The surface covered by the starting nanobody, on a DUF3783 domain-containing protein from Spirochaetales, combined a strand edge flanked by nonpolar side chains with a helix bearing charged and aromatic residues. All structures and outcomes described here came from computational prediction and assessment of the interface, not from measurement.

Target sequence: MGNKEKPAVNGDPVVLLHGFDGDALMAVVRAVKSAAGEAGIDPGSIAFTTTTPTNLEWKIKALIREVRKEHEYFQENEGKQSG

Starting binder: EVQLVESGGGLVQPGGSLRLSCAASGFTLRFYLLSWVRQAPGKGLEWIGEIDTLGNTNYNPSLKSLVTISRDNSKNTLYLQMNSLRAEDTATYYCTAERGLLTIGGDYMEYWGQGTTVTVSS

A model of the two together, with the target as the first chain:
């Protein structure tokens, strides 16, 4: 049975961070990527995002879907992201 | 080469309506929070409202009954519909685009258009 309430299970991992900034944020991201690699997960497949005032109002399912789409888009368009 | 270009401004009579457009080139609007902001002559910036990547809108309460923001990602364009225009709505209108979601590893980005002038006068 497809579980529509668990779309995150059927795709690349998403990590949502709230309350981190600057160097601490990047240190946590690196630690998660390292641990994921040890667990056999491709670190590049992980879509990391932070909370924003806008996305805090979204349903979690919508946030997961949107961050995955953004991650896929920029991976396919490597080097195209505005700087 | 990355640009936001507003259009549709001009002279309009009180009580009239006007639709402004904001076209993006050099990047896709798909993953951006889009906003309209205006500046009346000699005044500061006044936020009009915003539309997120899911199409949800949020408006300045004082303007909510007069404006509608929409987006058409297939045309890479943001719109502002204004109704029942008044002399106090005379301003330069700007669109902005900022990252509504940010995949970590990318830089924060905010783009502004050059503005389009709306003059409401009898």
């Amino acid at each position: 049975m497809g579980n529509k309430e668990k779309p995150a299970v059927n795709g690349d991992p998403v990590v949502l961070l709230h309350g981190f900034d600057g160097d601490a944020l990047m240190a946590v991201v690196r630690a998660v990527k390292s641990a994921a690699g040890e667990a056999g997960i491709d670190p590049g497949s992980i879509a990391f995002t932070t909370t924003t005032p806008t996305n805090l109002e979204w349903k979690i399912k919508a946030l997961i879907r949107e961050v995955r789409k953004e991650h896929e888009y920029f991976q396919e368009n490597e080097g195209k992201q505005s700087g | 080469e990355v640009q936001l270009v507003e259009s549709g401004g001009g002279l309009v009579q009180p009580g009239g309506s006007l639709r402004l457009s904001c076209a993006a080139s050099g990047f896709t609007l798909r993953f951006y929070l889009l906003s309209w902001v205006r500046q009346a002559p000699g005044k500061g910036l006044e936020w009009i409202g915003e539309i997120d990547t899911l199409g949800n809108t949020n408006y300045n309460p004082s303007l909510k009954s007069l404006v509608t923001i929409s987006r058409d990602n297939s045309k890479n364009t943001l719109y502002l519909q204004m109704n029942s225009l008044r002399a106090e709505d005379t301003a330069t209108y700007y669109c902005t685009a900022e990252r509504g979601l940010l995949t970590i590893g990318g830089d924060y980005m905010e783009y502004w258009g050059q503005g389009t002038t709306v003059t409401v006068s009898s």

Numbering ran sequentially along each chain, with no antibody scheme. In the binder's CDR1, Thr28 and Phe31 lay against target Tyr73, and Arg30 paired with target Glu66. In CDR2, Asp52 and Leu54 met target Trp58. In CDR3, Arg99 formed a salt bridge with target Glu70, Leu101 lay among target Asn55, Trp58, Glu66 and Val67, and the backbone of Leu102 and Ile104 hydrogen-bonded to the strand. Each step altered the incumbent, the best design so far, and was compared with it.

## Step 1: T53K and L101Y

Together, T53K and L101Y were likely a setback. Binder Thr53 had only grazed target Trp58 and Glu66, whereas Leu101 had rested against both. The variant could not be placed reliably on the target. Two larger side chains may have crowded the same patch, but neither was tested alone, and both were dropped.

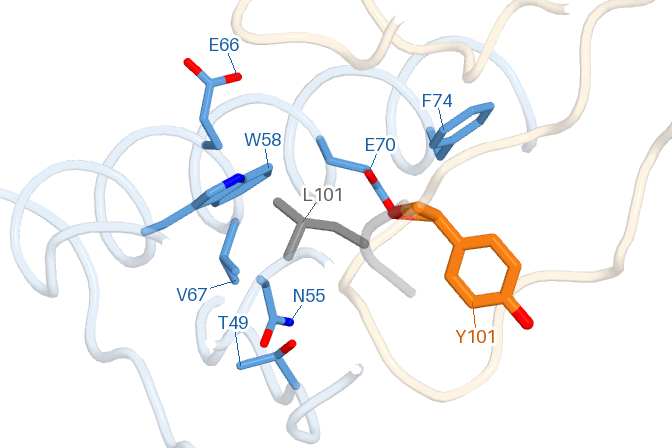
L101Y near target Asn55, Trp58, Glu66 and Val67, with the old side chain gray, the new one orange and target residues blue. These views use one predicted model apiece and draw its polar contacts as dashes; the description keeps to bonds found in a majority of the models.

## Step 2: F27N and G106M

The binder was altered by F27N and G106M, and its predicted grip stayed much as it was. Binder Asn27 gained a hydrogen bond to target Tyr73, where Phe27 had made no lasting contact, while Met106 found no steady partner, like the glycine before it. The extra bond brought no net benefit, and the starting design remained the incumbent.

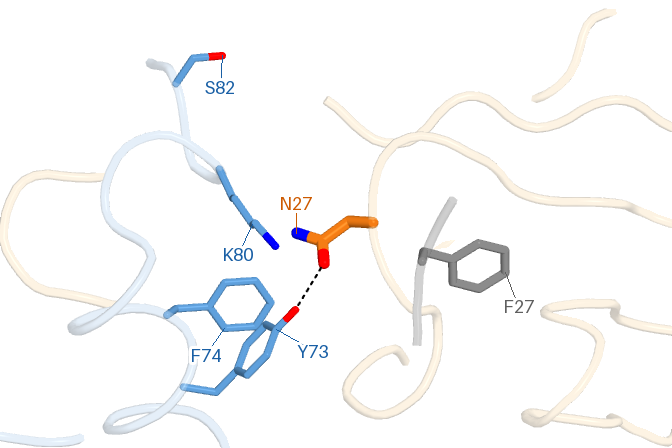
F27N with target Tyr73, Phe74, Lys80 and Ser82.

## Step 3: L101K and G106W

The binder bearing L101K and G106W was predicted to outperform the incumbent, and both substitutions were carried forward. The pose shifted. Binder Lys101 gave up the leucine's packing and merely brushed target Glu70, while Trp106 settled against target His71, Phe74 and Gln75. Binder Tyr32 now met target Tyr73 and Phe74, and binder Leu102 reached target Trp58, although binder Asp52 lost its hold on target Thr54 and Trp58.

The broad indole ring plausibly suited this aromatic stretch of helix, and removing Leu101 may have made room for its neighbour. The two contributions could not be separated.

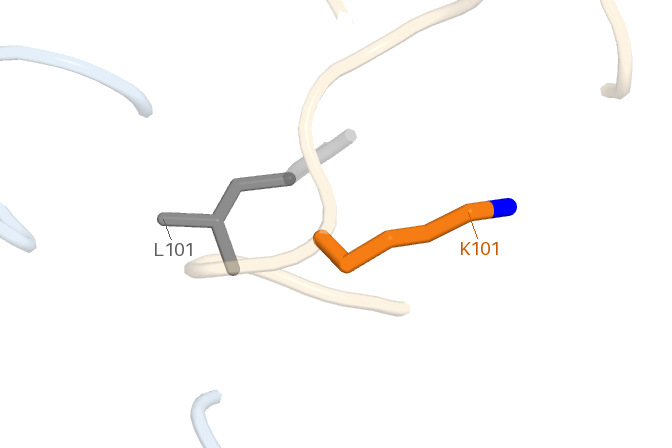
L101K, with the old binder laid onto the new pose and no target residue near enough to be drawn.

## Step 4: L54H and W106I

Following L54H and W106I, the target was expected to be bound far worse than by the incumbent, which was retained. Binder Leu54 had rested on target Thr54 and Trp58, and Trp106 on the target helix. No dependable pose emerged for the variant. A small, branched isoleucine probably could not cover the same area as an indole, although His54 may also have contributed.

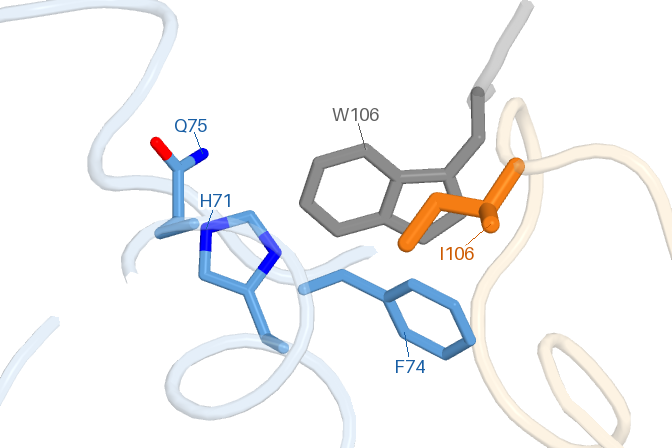
W106I with target His71, Phe74 and Gln75.

## Step 5: T28L

T28L was likely an improvement, and it was kept. Both threonine and leucine lay against target Tyr73 and hydrogen-bonded to it through the binder's backbone. The gain belonged to this substitution alone, but the unchanged contacts did not explain it. One possibility was that the larger, nonpolar side chain fitted the tyrosine ring more closely.

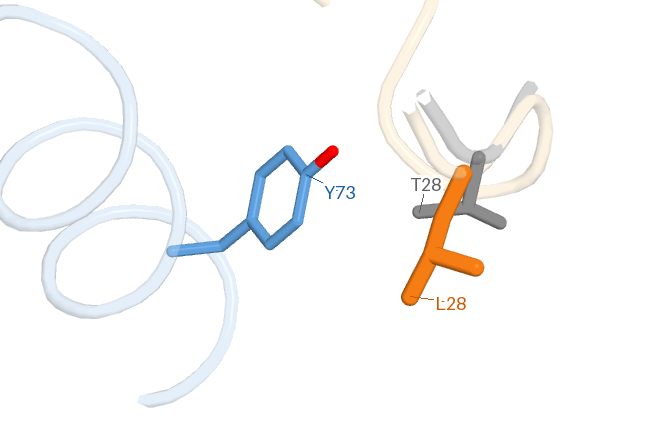
T28L beside target Tyr73.

## Step 6: L29I and L54N

L29I and L54N were introduced next, and the binder's modelled grip was thereby tightened. Both joined the incumbent. Binder position 29 made no persistent target contact before or after, while Asn54 stayed against target Thr54 but no longer reached Trp58. The contacts thus offered no clear reason for the gain. An amide may have suited the polar threonine, or Ile29 may have adjusted CDR1 from within.

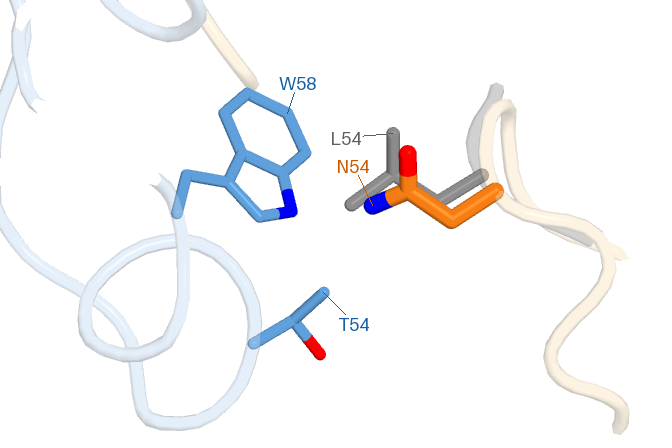
L54N with target Thr54 and Trp58.

## Step 7: F27Y and N56W

The binder carrying F27Y and N56W underperformed the incumbent in the prediction and was set aside. Either ring at binder position 27 only skimmed target Tyr73. Binder Asn56, however, had hydrogen-bonded to target Thr54, which its tryptophan replacement scarcely reached. Trading a directed polar bond for poorly engaged bulk seemed the likelier cause.

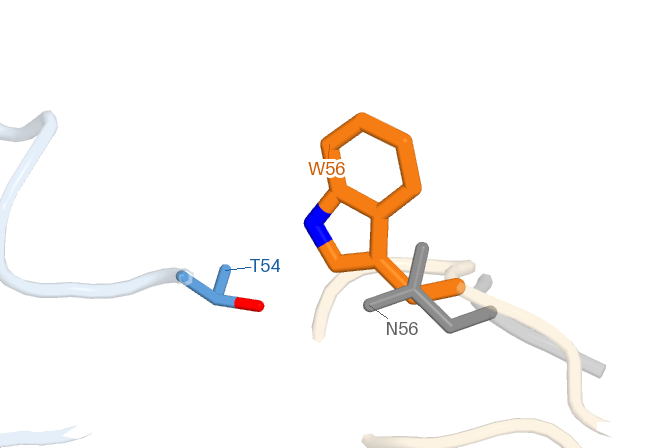
N56W beside target Thr54.

## Step 8: L102I and Y111N

After L102I and Y111N, predicted binding was far worse than the incumbent's, and neither was kept. Binder Ile102 preserved the backbone hydrogen bonds to target Thr49 and Glu70 and the packing against Trp58, Glu66 and Val67, and it also leaned on Glu70. Binder position 111 lost a faint contact with target Glu78. Elsewhere, binder Trp106 reached target Lys80, and binder Asn54 left target Thr54.

These modest changes did not account for so large a loss. Isoleucine branches close to the backbone and might have strained the loop, or Tyr111 might have supported it.

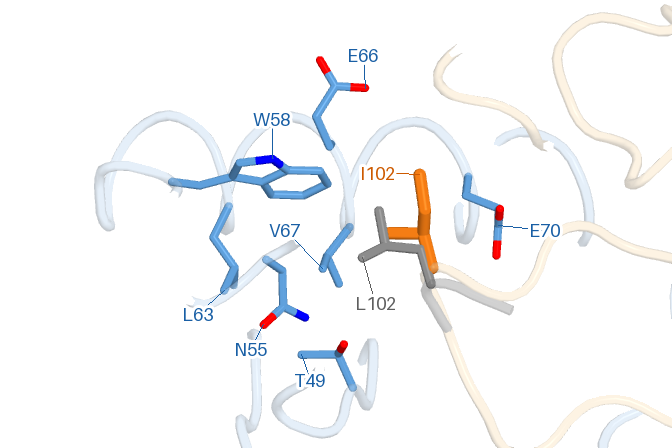
L102I among target Thr49, Trp58, Glu66, Val67 and Glu70.

## Step 9: L102R and D107G

The pair L102R and D107G was likely a severe setback and was discarded. Binder Leu102 had nestled against target Trp58 and Val67, while Asp107 had lain against target Lys80, sharing a main-chain hydrogen bond with it. The variant's placement was uncertain. Despite the nearby glutamates, a long, charged arginine may have fitted the leucine's site poorly, and glycine may have made the loop too flexible.

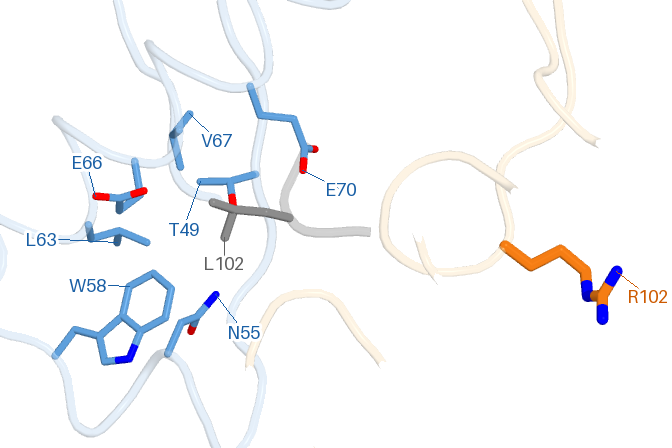
L102R, with the variant laid onto the earlier design's pose, near target Trp58, Glu66, Val67 and Glu70.

## Step 10: G105I and W106Q

The binder was altered by G105I and W106Q, which greatly loosened its computed grip, so the incumbent stood. Binder Gly105 had used its backbone to hydrogen-bond to target Ser82, and Trp106 had spanned target His71, Phe74, Gln75, Gly79 and Gln81. Ile105 held no stable contact, and Gln106 lay against target Met26 instead. New packing by binder Asn54 and Ile104 did not compensate. Engaging the target's C-terminal region probably depended on glycine's backbone freedom, the large ring, or both.

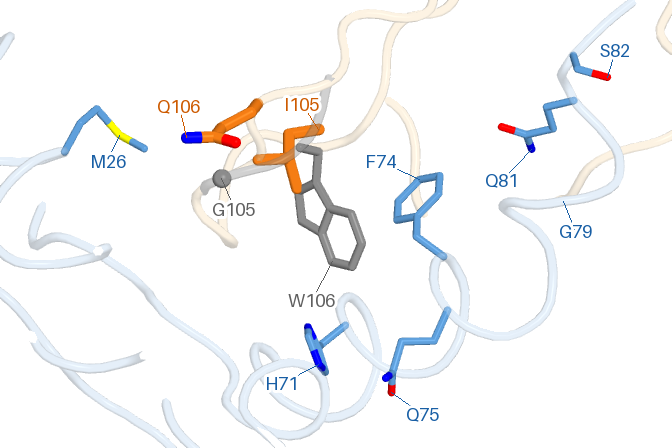
G105I and W106Q with target Met26, His71, Phe74, Gln75 and Ser82.

## Step 11: R99H

The binder bearing R99H was predicted to fall far short of the incumbent, and arginine was retained. Histidine still lay against target Phe74, but the salt bridge, by now made with target Glu78, disappeared. Added contacts from binder Trp106 to target Lys80 and from binder Asp107 to target Ser82 did not make up the difference. Because histidine is shorter and mostly uncharged, this single substitution suggested that arginine's reach and charge mattered.

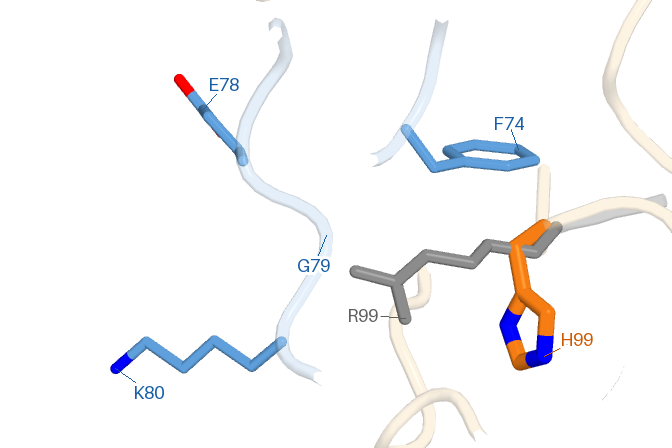
R99H with target Phe74, Glu78, Gly79 and Lys80.

## Step 12: G105K and W106H

Following G105K and W106H, the target was expected to be held far more weakly, and the pair was rejected. Binder Lys105 lost the glycine's bonds to target Ser82, and His106 left the tryptophan's site, making only glancing contact with target Met26 and Lys33. Binder Asn54 and Ile104 again gained some packing. The resemblance to step 10 supported the idea that the Gly-Trp pair secured this part of CDR3, without showing which member mattered more.

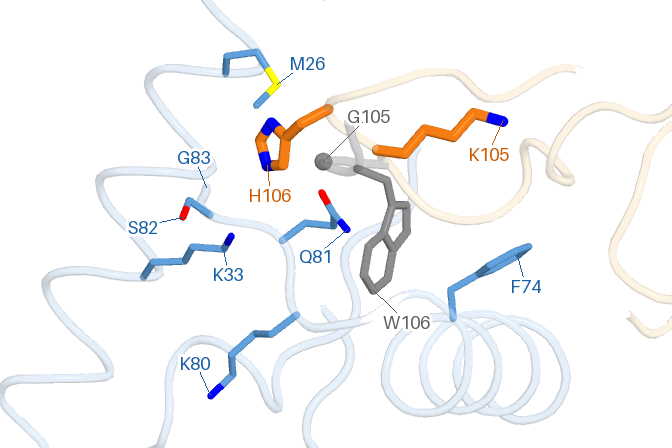
G105K and W106H with target Met26, Lys33, Phe74 and Ser82.

## Step 13: L28H and L102F

L28H with L102F was likely a major setback, and both leucines stayed. Binder Leu28 had contacted target Tyr73, and Leu102 the site formed by target Trp58, Glu66 and Val67. With no trustworthy pose for the variant, the cause remained open. A rigid phenyl ring may have been too bulky at 102, or histidine too polar at 28.

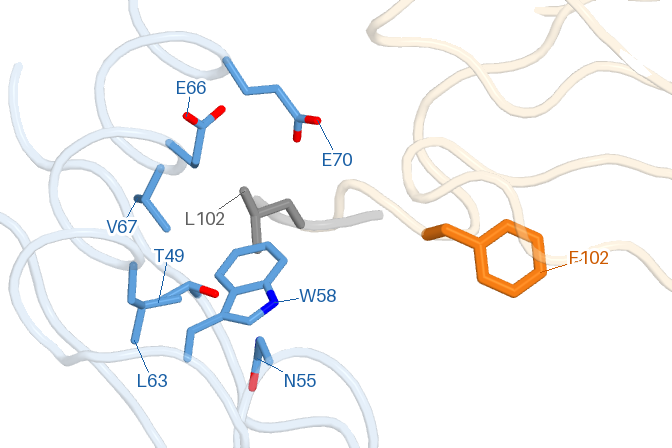
L102F, with the variant laid onto the earlier design's pose, near target Thr49, Trp58, Glu66 and Val67.

## Step 14: L28D and Y111G

The binder received L28D and Y111G, and its predicted grip was sharply weakened. Neither was carried forward. Binder Leu28 had lain against target Tyr73, while Tyr111 had only brushed target Glu78, and the variant gave no clear binding arrangement. A carboxylate is costly to strip of water against an aromatic ring, which might explain the loss. However, both variants lacking Tyr111 had fared badly, so a structural role for that residue was also possible.

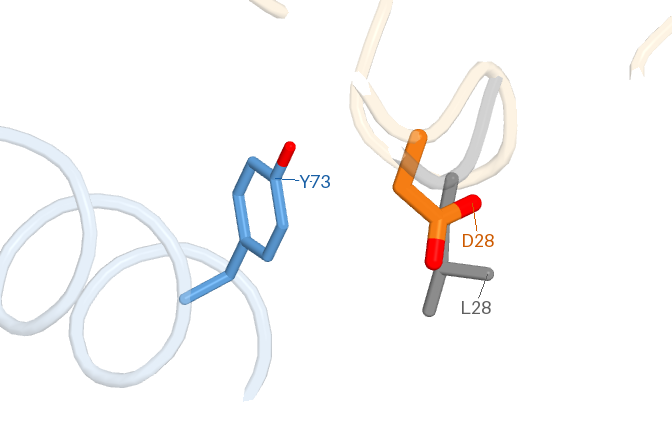
L28D beside target Tyr73.

## Step 15: W106G and D107G

The binder with W106G and D107G performed far below the incumbent in the calculation and was abandoned. The substitutions removed the indole that had covered target His71, Phe74 and Gln75, along with the acidic side chain beside target Lys80. The variant could not be positioned with confidence. Besides losing contact surface, a loop with three consecutive glycines was probably harder to hold in one shape.

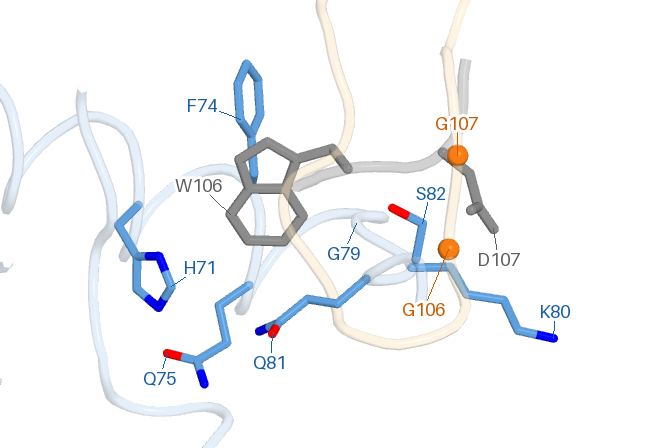
W106G and D107G, with the variant laid onto the earlier design's pose, near target His71, Phe74, Gln75 and Lys80.

## Step 16: T103S

After T103S, the target was predicted to be bound about as well as by the incumbent, which stayed in place. Serine kept the backbone hydrogen bond to target Glu70 and the packing against Glu70 and His71. It lost threonine's side-chain bond to Glu70 and its contact with target Val67, and binder Tyr32 no longer bonded to target Glu78. Those interactions appeared dispensable, or were offset by new packing of binder Ile104 against target Thr49.

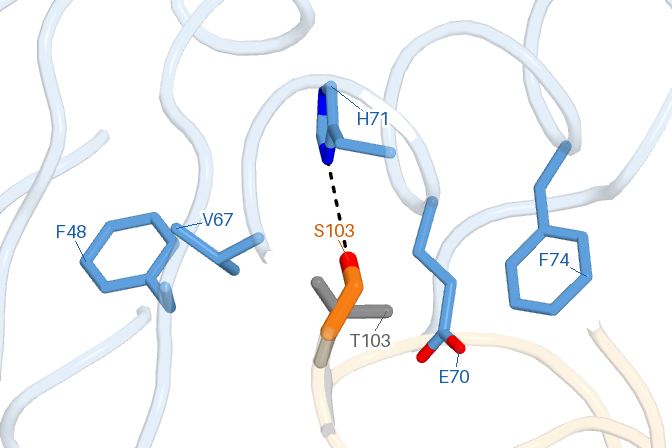
T103S with target Val67, Glu70 and His71.

## Step 17: L28F and I104L

Combining L28F and I104L was likely a large setback, and neither was adopted. Binder Leu28 had rested on target Tyr73, while Ile104 had fitted against target Leu25, Phe48 and Thr50, pairing its backbone with that of Phe48. The variant yielded no reliable pose. Since both replacements remained hydrophobic, size or shape presumably mattered at one or both positions.

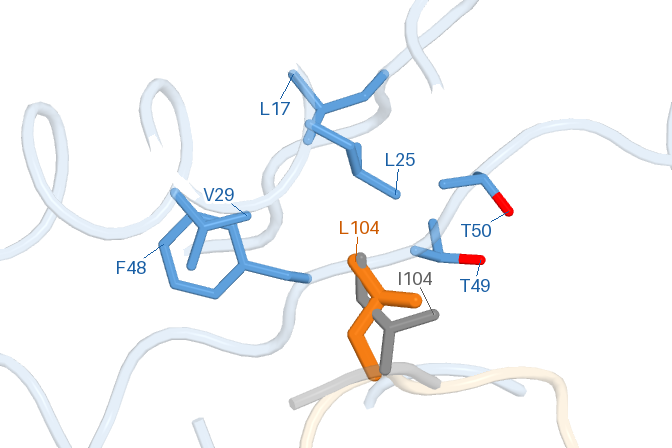
I104L among target Leu25, Val29, Phe48 and Thr50.

## The resulting design

The best design overall arose in step 6 and carried T28L, L29I, L54N, L101K and G106W. It was predicted to bind far better than the starting nanobody, and its interface was modelled with confidence.

Final binder: EVQLVESGGGLVQPGGSLRLSCAASGFLIRFYLLSWVRQAPGKGLEWIGEIDTNGNTNYNPSLKSLVTISRDNSKNTLYLQMNSLRAEDTATYYCTAERGKLTIGWDYMEYWGQGTTVTVSS

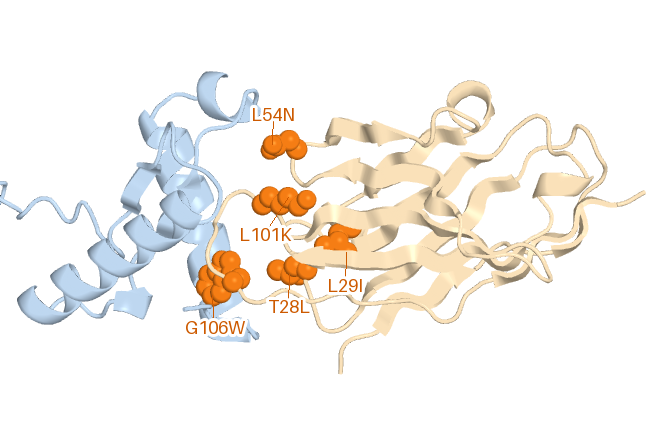
The whole final complex, with the target pale blue, the binder pale orange and side chains that differ from the start as orange spheres.

The predictions favored a binder whose CDR3 joined the target's strand, helix and C-terminal tail. That meant leucine at 102 against target Trp58 and Val67, a small hydroxyl residue at 103, and isoleucine at 104 beside target Phe48. It continued with glycine at 105 bonding to target Ser82, tryptophan at 106 across target His71, Phe74 and Gln75, and aspartate at 107 beside target Lys80. Most of this evidence came from paired substitutions. The two preferences established singly were for a long, positive arginine at 99, reaching target Glu78, and a nonpolar leucine at 28, against target Tyr73. Aromatic binder residues at 31 and 32 covered target Tyr73 and Phe74, and small amides at 54 and 56 met target Thr54.

The predictions disfavored designs that removed the charge at 99, replaced the Gly-Trp pair, added glycines to CDR3 or put bulk at 56. Variants with even conservative changes at 102 or 104 fared badly, so the computed preference was for keeping those side-chain shapes as well as their hydrophobic character.